Nanobody designs against a Bacillaceae YcxB-like protein

Target, a YcxB-like protein domain-containing protein from Bacillaceae: MSEIILLKATSSSKLKMAIENLSSEEWFRELYVDARYTHVFWHNNKIIKVLLVPANIELLKKDEKKAQEFIELVKDCSKK

Starting nanobody (numbered sequentially, not by an antibody scheme): QVQLQESGGGLVQAGGSLRLSCAASGYTVSSYPNGWYRQAPGKEREFVAAIFSNGITYYADSVKGRFTISRDNAKNTVYLQMNSLKPEDTAVYYCAAFIGSRSRSGDYWGQGTQVTVSS

Every structure and binding verdict here comes from prediction, not measurement.

1. Changing binder asparagine 54 to tyrosine is expected to weaken binding relative to the template, meaning the best design so far, here the starting nanobody. Asn54, in CDR2, hydrogen-bonds to target Ser23 and the backbone of target Glu20. The tyrosine design has no reliable pose, but a long aromatic side chain is unlikely to reproduce the bonds of a short amide.

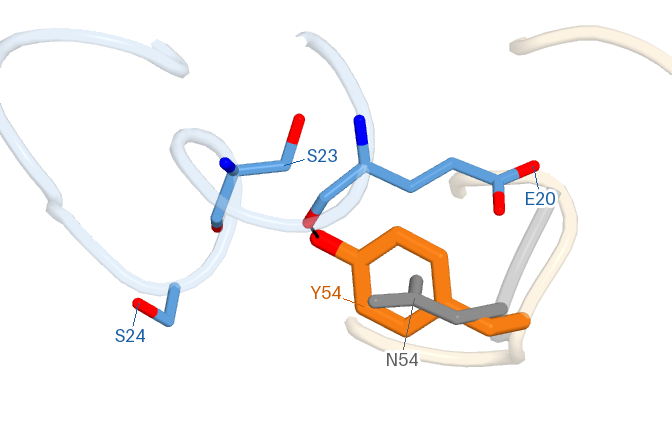
Asparagine 54 to tyrosine, with the old side chain in gray, the new one in orange and target Glu20, Ser23 and Ser24 in blue. Dashes in these pictures mark polar contacts in a single prediction; only those that persist from model to model count as bonds in the text.

2. Relative to the template, a design changing binder phenylalanine 52 to serine is predicted to bind worse. This CDR2 ring lies against target Ser23, Arg29 and Tyr32. With serine the binder cannot be placed with confidence, plausibly because a small polar group leaves that patch uncovered.

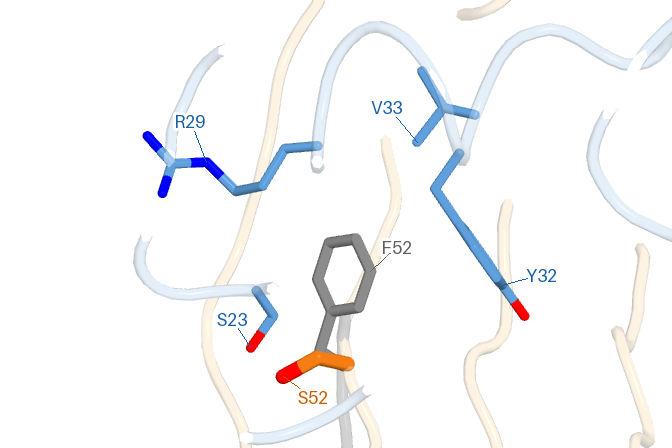
Phenylalanine 52 to serine, overlaid on the template's pose, with target Ser23, Arg29, Tyr32 and Val33.

3. Changing binder serine 53 to tyrosine seems to hurt predicted binding. Ser53, also in CDR2, only grazes target Glu20. There may be too little room for a ring here, although the new pose is too uncertain to show it.

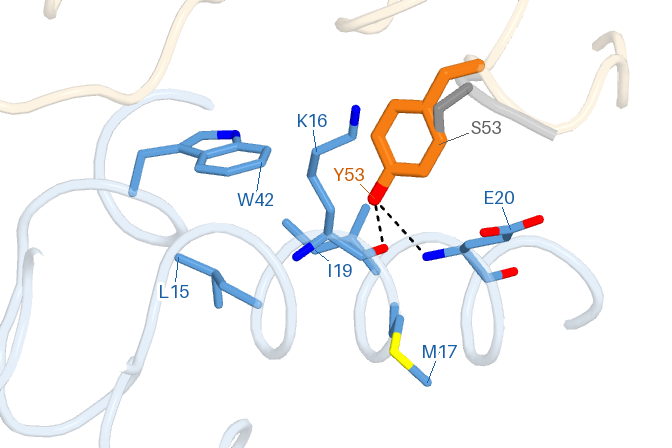
Serine 53 to tyrosine, near target Lys16, Ile19 and Glu20.

4. For binder glycine 100 to isoleucine, the predicted verdict is stabilizing, and this design becomes the template. Gly100, in CDR3, hardly reaches target Ser12 and Trp42, whereas isoleucine rests against both and against target Leu15. Filling this largely hydrophobic site appears to outweigh the losses elsewhere: binder Tyr32 leaves target Trp42, and binder Gly106 drops its backbone hydrogen bond to target His43.

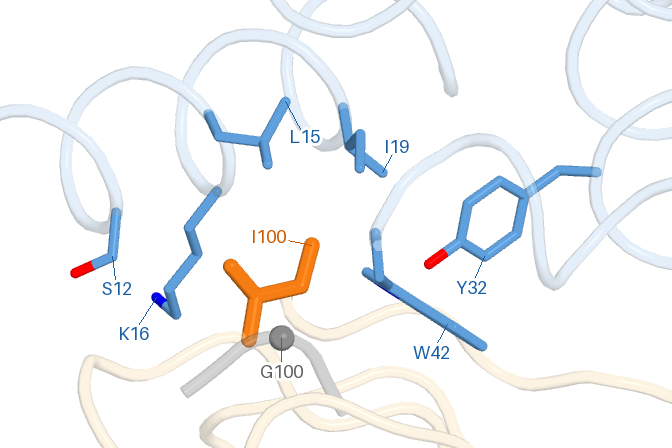
Glycine 100 to isoleucine, among target Ser12, Leu15, Ile19 and Trp42.

5. Changing binder tyrosine 58 to histidine is expected to improve binding greatly, and the change is carried forward. Tyr58, in CDR2, touches target Arg29, Glu30 and Val33. Histidine gives up Val33, keeps the others and adds a hydrogen bond to Glu30. A smaller polar ring may suit this charged stretch of helix better.

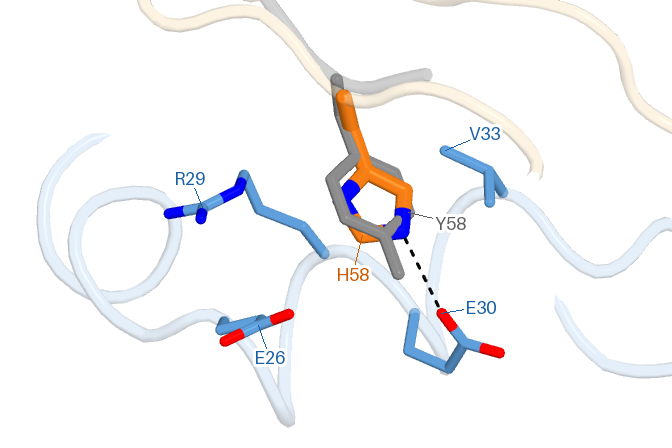
Tyrosine 58 to histidine, beside target Glu26, Arg29, Glu30 and Val33.

6. Against the new template, changing binder phenylalanine 52 to tyrosine gives far worse predicted binding. Phe52 now contacts target Ser23, Arg29, Tyr32 and Val33, while the tyrosine design yields no trustworthy pose. Only a hydroxyl is added, which suggests a snug site with no room or no polar partner at the ring's tip.

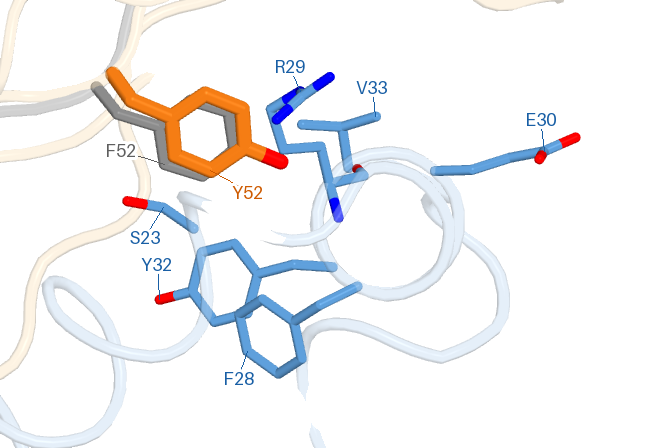
Phenylalanine 52 to tyrosine, with target Ser23, Phe28, Arg29, Tyr32 and Val33.

7. Changing binder aspartate 107 to glutamine looks neutral in the prediction, so the template stands. Either side chain at this CDR3 position leans on target Trp42, which suggests that the negative charge matters little.

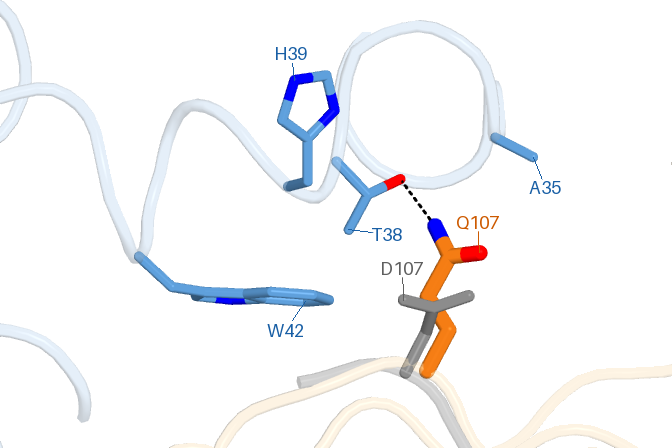
Aspartate 107 to glutamine, near target Thr38, His39 and Trp42.

8. For binder phenylalanine 52 to leucine, the computed verdict is strongly destabilizing. The ring's contacts with target Ser23, Arg29, Tyr32 and Val33 give way to an uncertain pose. Hydrophobicity alone seems insufficient: taken with serine and tyrosine, leucine points to a need for phenylalanine's flat, nonpolar shape.

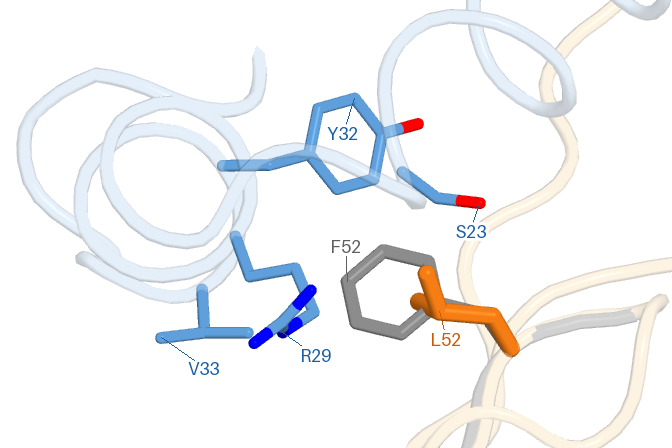
Phenylalanine 52 to leucine, overlaid on the template's pose, with target Ser23, Arg29, Tyr32 and Val33.

9. Changing binder tyrosine 32 to tryptophan is expected to compromise binding severely. This CDR1 residue lies along target Lys16 before and after, so the contacts do not explain the loss. The larger indole may be hard for the loop to accommodate.

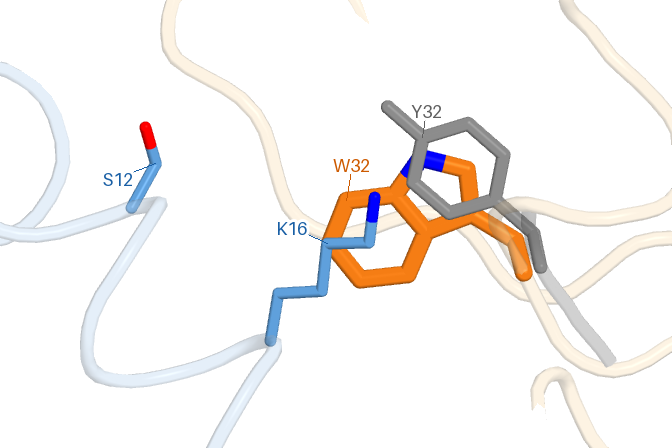
Binder tyrosine 32 to tryptophan, beside target Ser12 and Lys16.

10. Compared with the template, a design changing binder isoleucine 100 to leucine is predicted to bind far worse. In this template Ile100 meets target Leu15, Ile19 and Trp42, and leucine no longer reaches Ile19. The side chains are equal in size and similarly hydrophobic, so the position of the branch probably governs the fit.

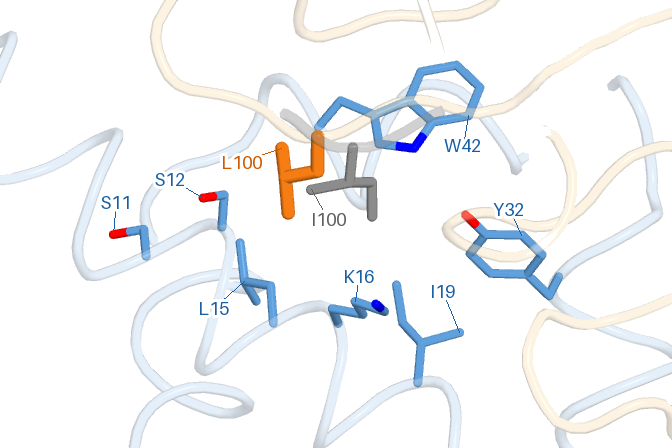
Isoleucine 100 to leucine, among target Leu15, Ile19 and Trp42.

11. Changing binder aspartate 107 to proline seems to help modelled binding, and this design becomes the template. Position 107 still touches target Trp42, but its surroundings change. Binder Ile99 gains a backbone hydrogen bond to Trp42, binder Arg104 settles against the same residue, and binder Tyr37 reaches target Ala35. Meanwhile binder Pro33 leaves target Tyr32, and binder Ser53 and Asn54 lose hydrogen bonds to target Glu20 and Ser23, respectively. Since glutamine removes the charge without benefit, proline probably acts by constraining the shape of CDR3.

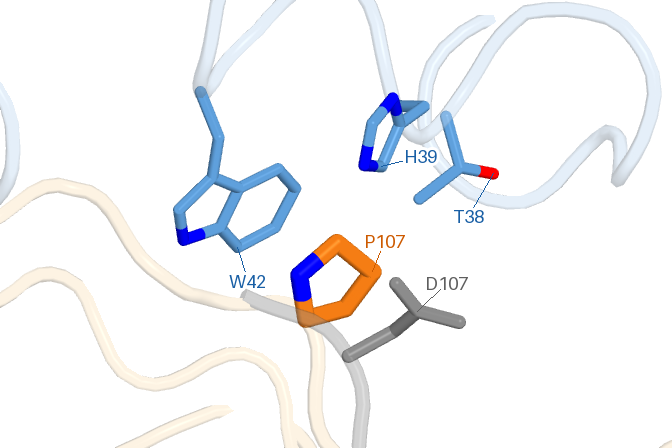
Aspartate 107 to proline, near target Thr38, His39 and Trp42.

12. For binder isoleucine 99 to valine, the predicted verdict is neutral, and isoleucine stays. This CDR3 residue bonds to target Trp42 through its backbone, as does the similarly branched valine. Binder Ser31 loses its backbone hydrogen bond to target Lys16 and binder His58 parts from target Arg29, at no evident cost.

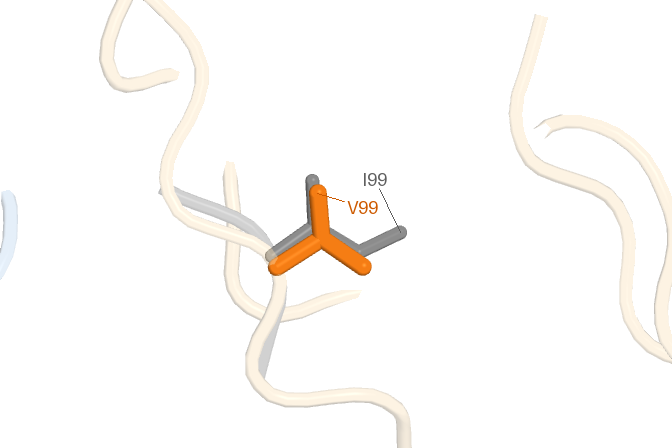
Isoleucine 99 to valine, with no target residue near enough to be drawn.

13. Changing binder arginine 102 to phenylalanine is expected to leave binding about the same, and is not adopted. Arg102, in CDR3, touches target Ala9. Phenylalanine keeps that contact, reaches target Lys8 and makes a backbone hydrogen bond to target Ser12. Extra contacts in this area appear to be worth little.

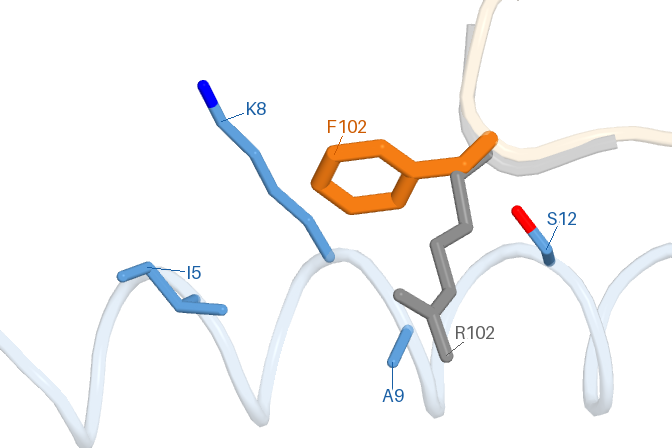
Arginine 102 to phenylalanine, beside target Lys8, Ala9 and Ser12.

14. Relative to the template, a design changing binder isoleucine 99 to proline is expected to bind far worse. The backbone hydrogen bond to target Trp42 disappears, proline finds no lasting contact, and the binder shifts. Binder Tyr37 loses its packing with target Val33 and Ala35, and binder Phe98 leaves Trp42, though binder Asn54 regains its bond to target Ser23. Proline lacks an amide hydrogen and restricts the main chain. With valine tolerated, the backbone is probably what matters here.

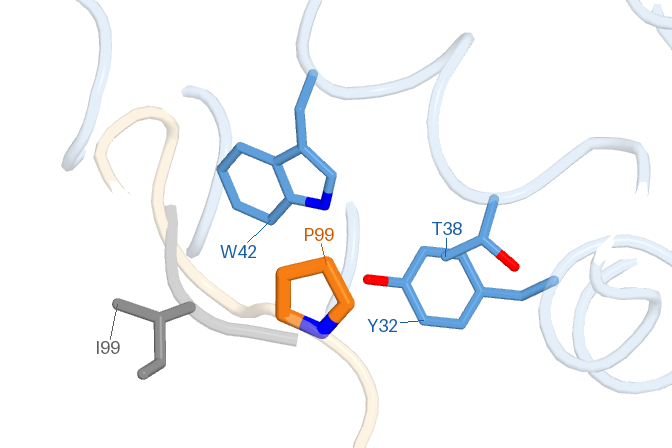
Isoleucine 99 to proline, with target Tyr32, Thr38 and Trp42.

15. Changing binder arginine 104 to valine seems neutral for predicted binding, so arginine remains. Arg104, in CDR3, lies against target Trp42 and Ile48, hydrogen-bonds to target Asn45 and makes a backbone bond to target His43. Valine merely brushes Trp42, and binder Gly106 loses its own bond to His43, which is present again in this template. Restored hydrogen bonds from binder Ser53 and Asn54 to target Glu20 and Ser23 may compensate.

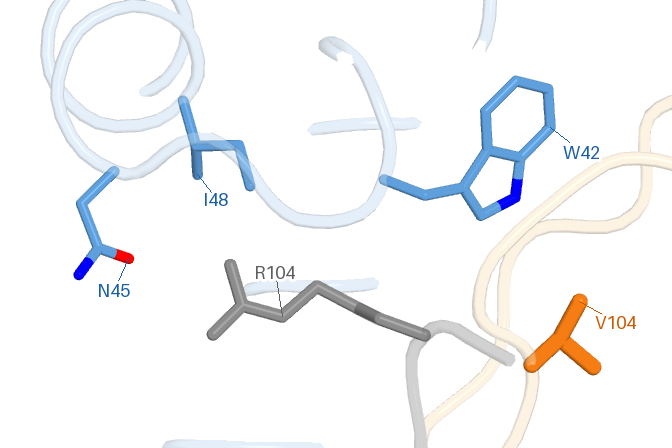
Arginine 104 to valine, near target Trp42, Asn45 and Ile48.

16. For binder isoleucine 100 to glutamate, the computed verdict is destabilizing. Of isoleucine's contacts with target Ser12, Leu15 and Trp42, glutamate keeps only Trp42. The pose moves, undoing the packing of binder Tyr37 with target Val33 and Ala35 and of binder Phe98 with Trp42. Binder Ser53, Asn54 and Arg102 gain hydrogen bonds to target Glu20, Ser23 and Ser11, respectively, but these apparently cannot pay for a charge in a hydrophobic site.

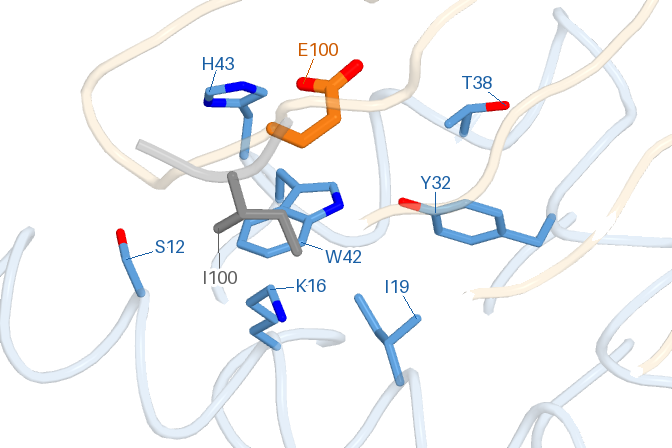
Isoleucine 100 to glutamate, among target Ser12, Lys16, Ile19 and Trp42.

17. Changing binder arginine 102 to tyrosine is expected to leave binding much as it is, and the template stands. Tyrosine trades target Ala9 for Lys8 and adds a backbone hydrogen bond to target Ser12. As with phenylalanine, the result suggests a permissive position.

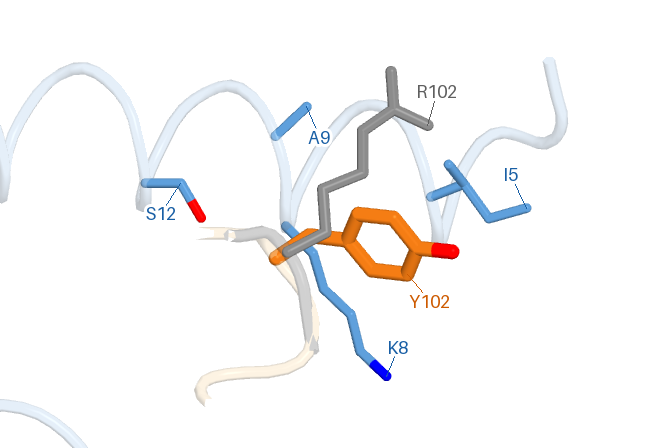
Arginine 102 to tyrosine, beside target Lys8, Ala9 and Ser12.

18. Against the template, a design changing binder glycine 106 to tyrosine is predicted to bind far worse. This CDR3 glycine makes a backbone hydrogen bond to target His43, whereas tyrosine only rests against it. Binder Ser31 loses its bond to target Lys16, and binder Tyr37 and His58 part from target Ala35 and Glu30. In exchange, binder Pro33 returns to target Tyr32, and binder Asn54 bonds again to target Glu20 and Ser23. The loop may need glycine's small size or backbone freedom.

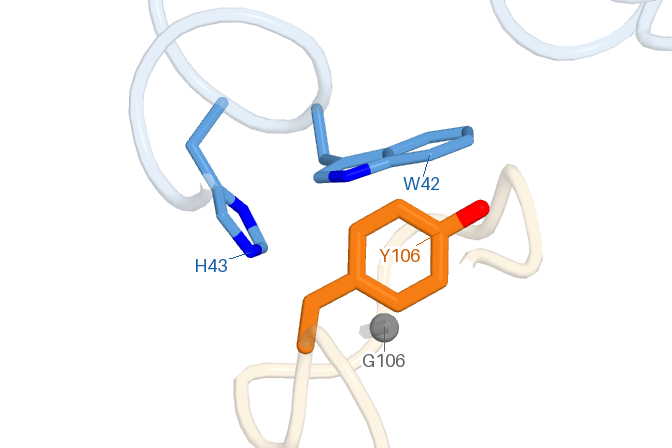
Glycine 106 to tyrosine, with target Trp42 and His43.

The best overall is design 11, which combines tyrosine 58 to histidine, glycine 100 to isoleucine and aspartate 107 to proline. It is predicted to bind far better than the starting nanobody, with a confidently modelled interface.

Its sequence: QVQLQESGGGLVQAGGSLRLSCAASGYTVSSYPNGWYRQAPGKEREFVAAIFSNGITHYADSVKGRFTISRDNAKNTVYLQMNSLKPEDTAVYYCAAFIISRSRSGPYWGQGTQVTVSS

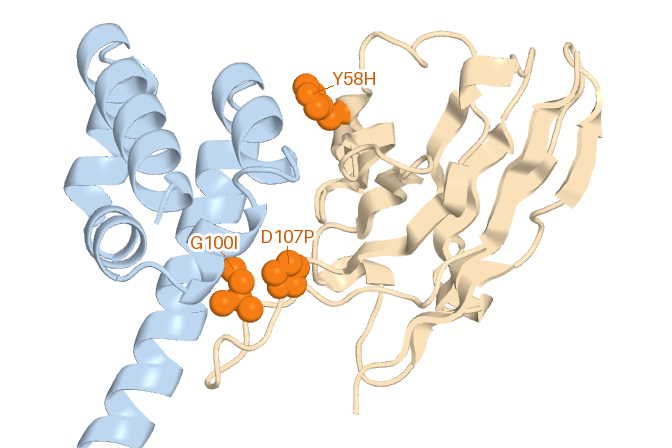
The whole final complex, with the target in pale blue, the binder in pale orange and the side chains that differ from the start as orange spheres.

The predictions favor a binder whose CDR3 gathers around target Trp42. Binder position 100 does best with isoleucine, whose branched hydrocarbon spans target Leu15 and Trp42, and position 107 with a rigid proline. Position 99 needs a backbone free to hydrogen-bond, as with isoleucine or valine, and position 106 is best left as glycine. Positions 102 and 104 tolerate the replacements tried but gain nothing from them.

Along target Arg29 to Val33, the predictions favor phenylalanine at binder position 52 and a compact polar histidine at 58, although its hydrogen bond to target Glu30 does not persist in the final model. Binder Tyr37 and Phe47, both in the framework, also cover Val33, and binder Phe98 meets target Tyr32, Thr38 and Trp42, but no design tests these positions. Binder Ser31 and Tyr32 hold target Lys16.

The binder changes to avoid, on these predictions, are serine, leucine or tyrosine at 52, leucine or glutamate at 100, proline at 99, tryptophan at 32, and tyrosine at 53, 54 or 106. Close shape fit and a suitable loop backbone appear to count for more on this target than added bulk or extra contacts.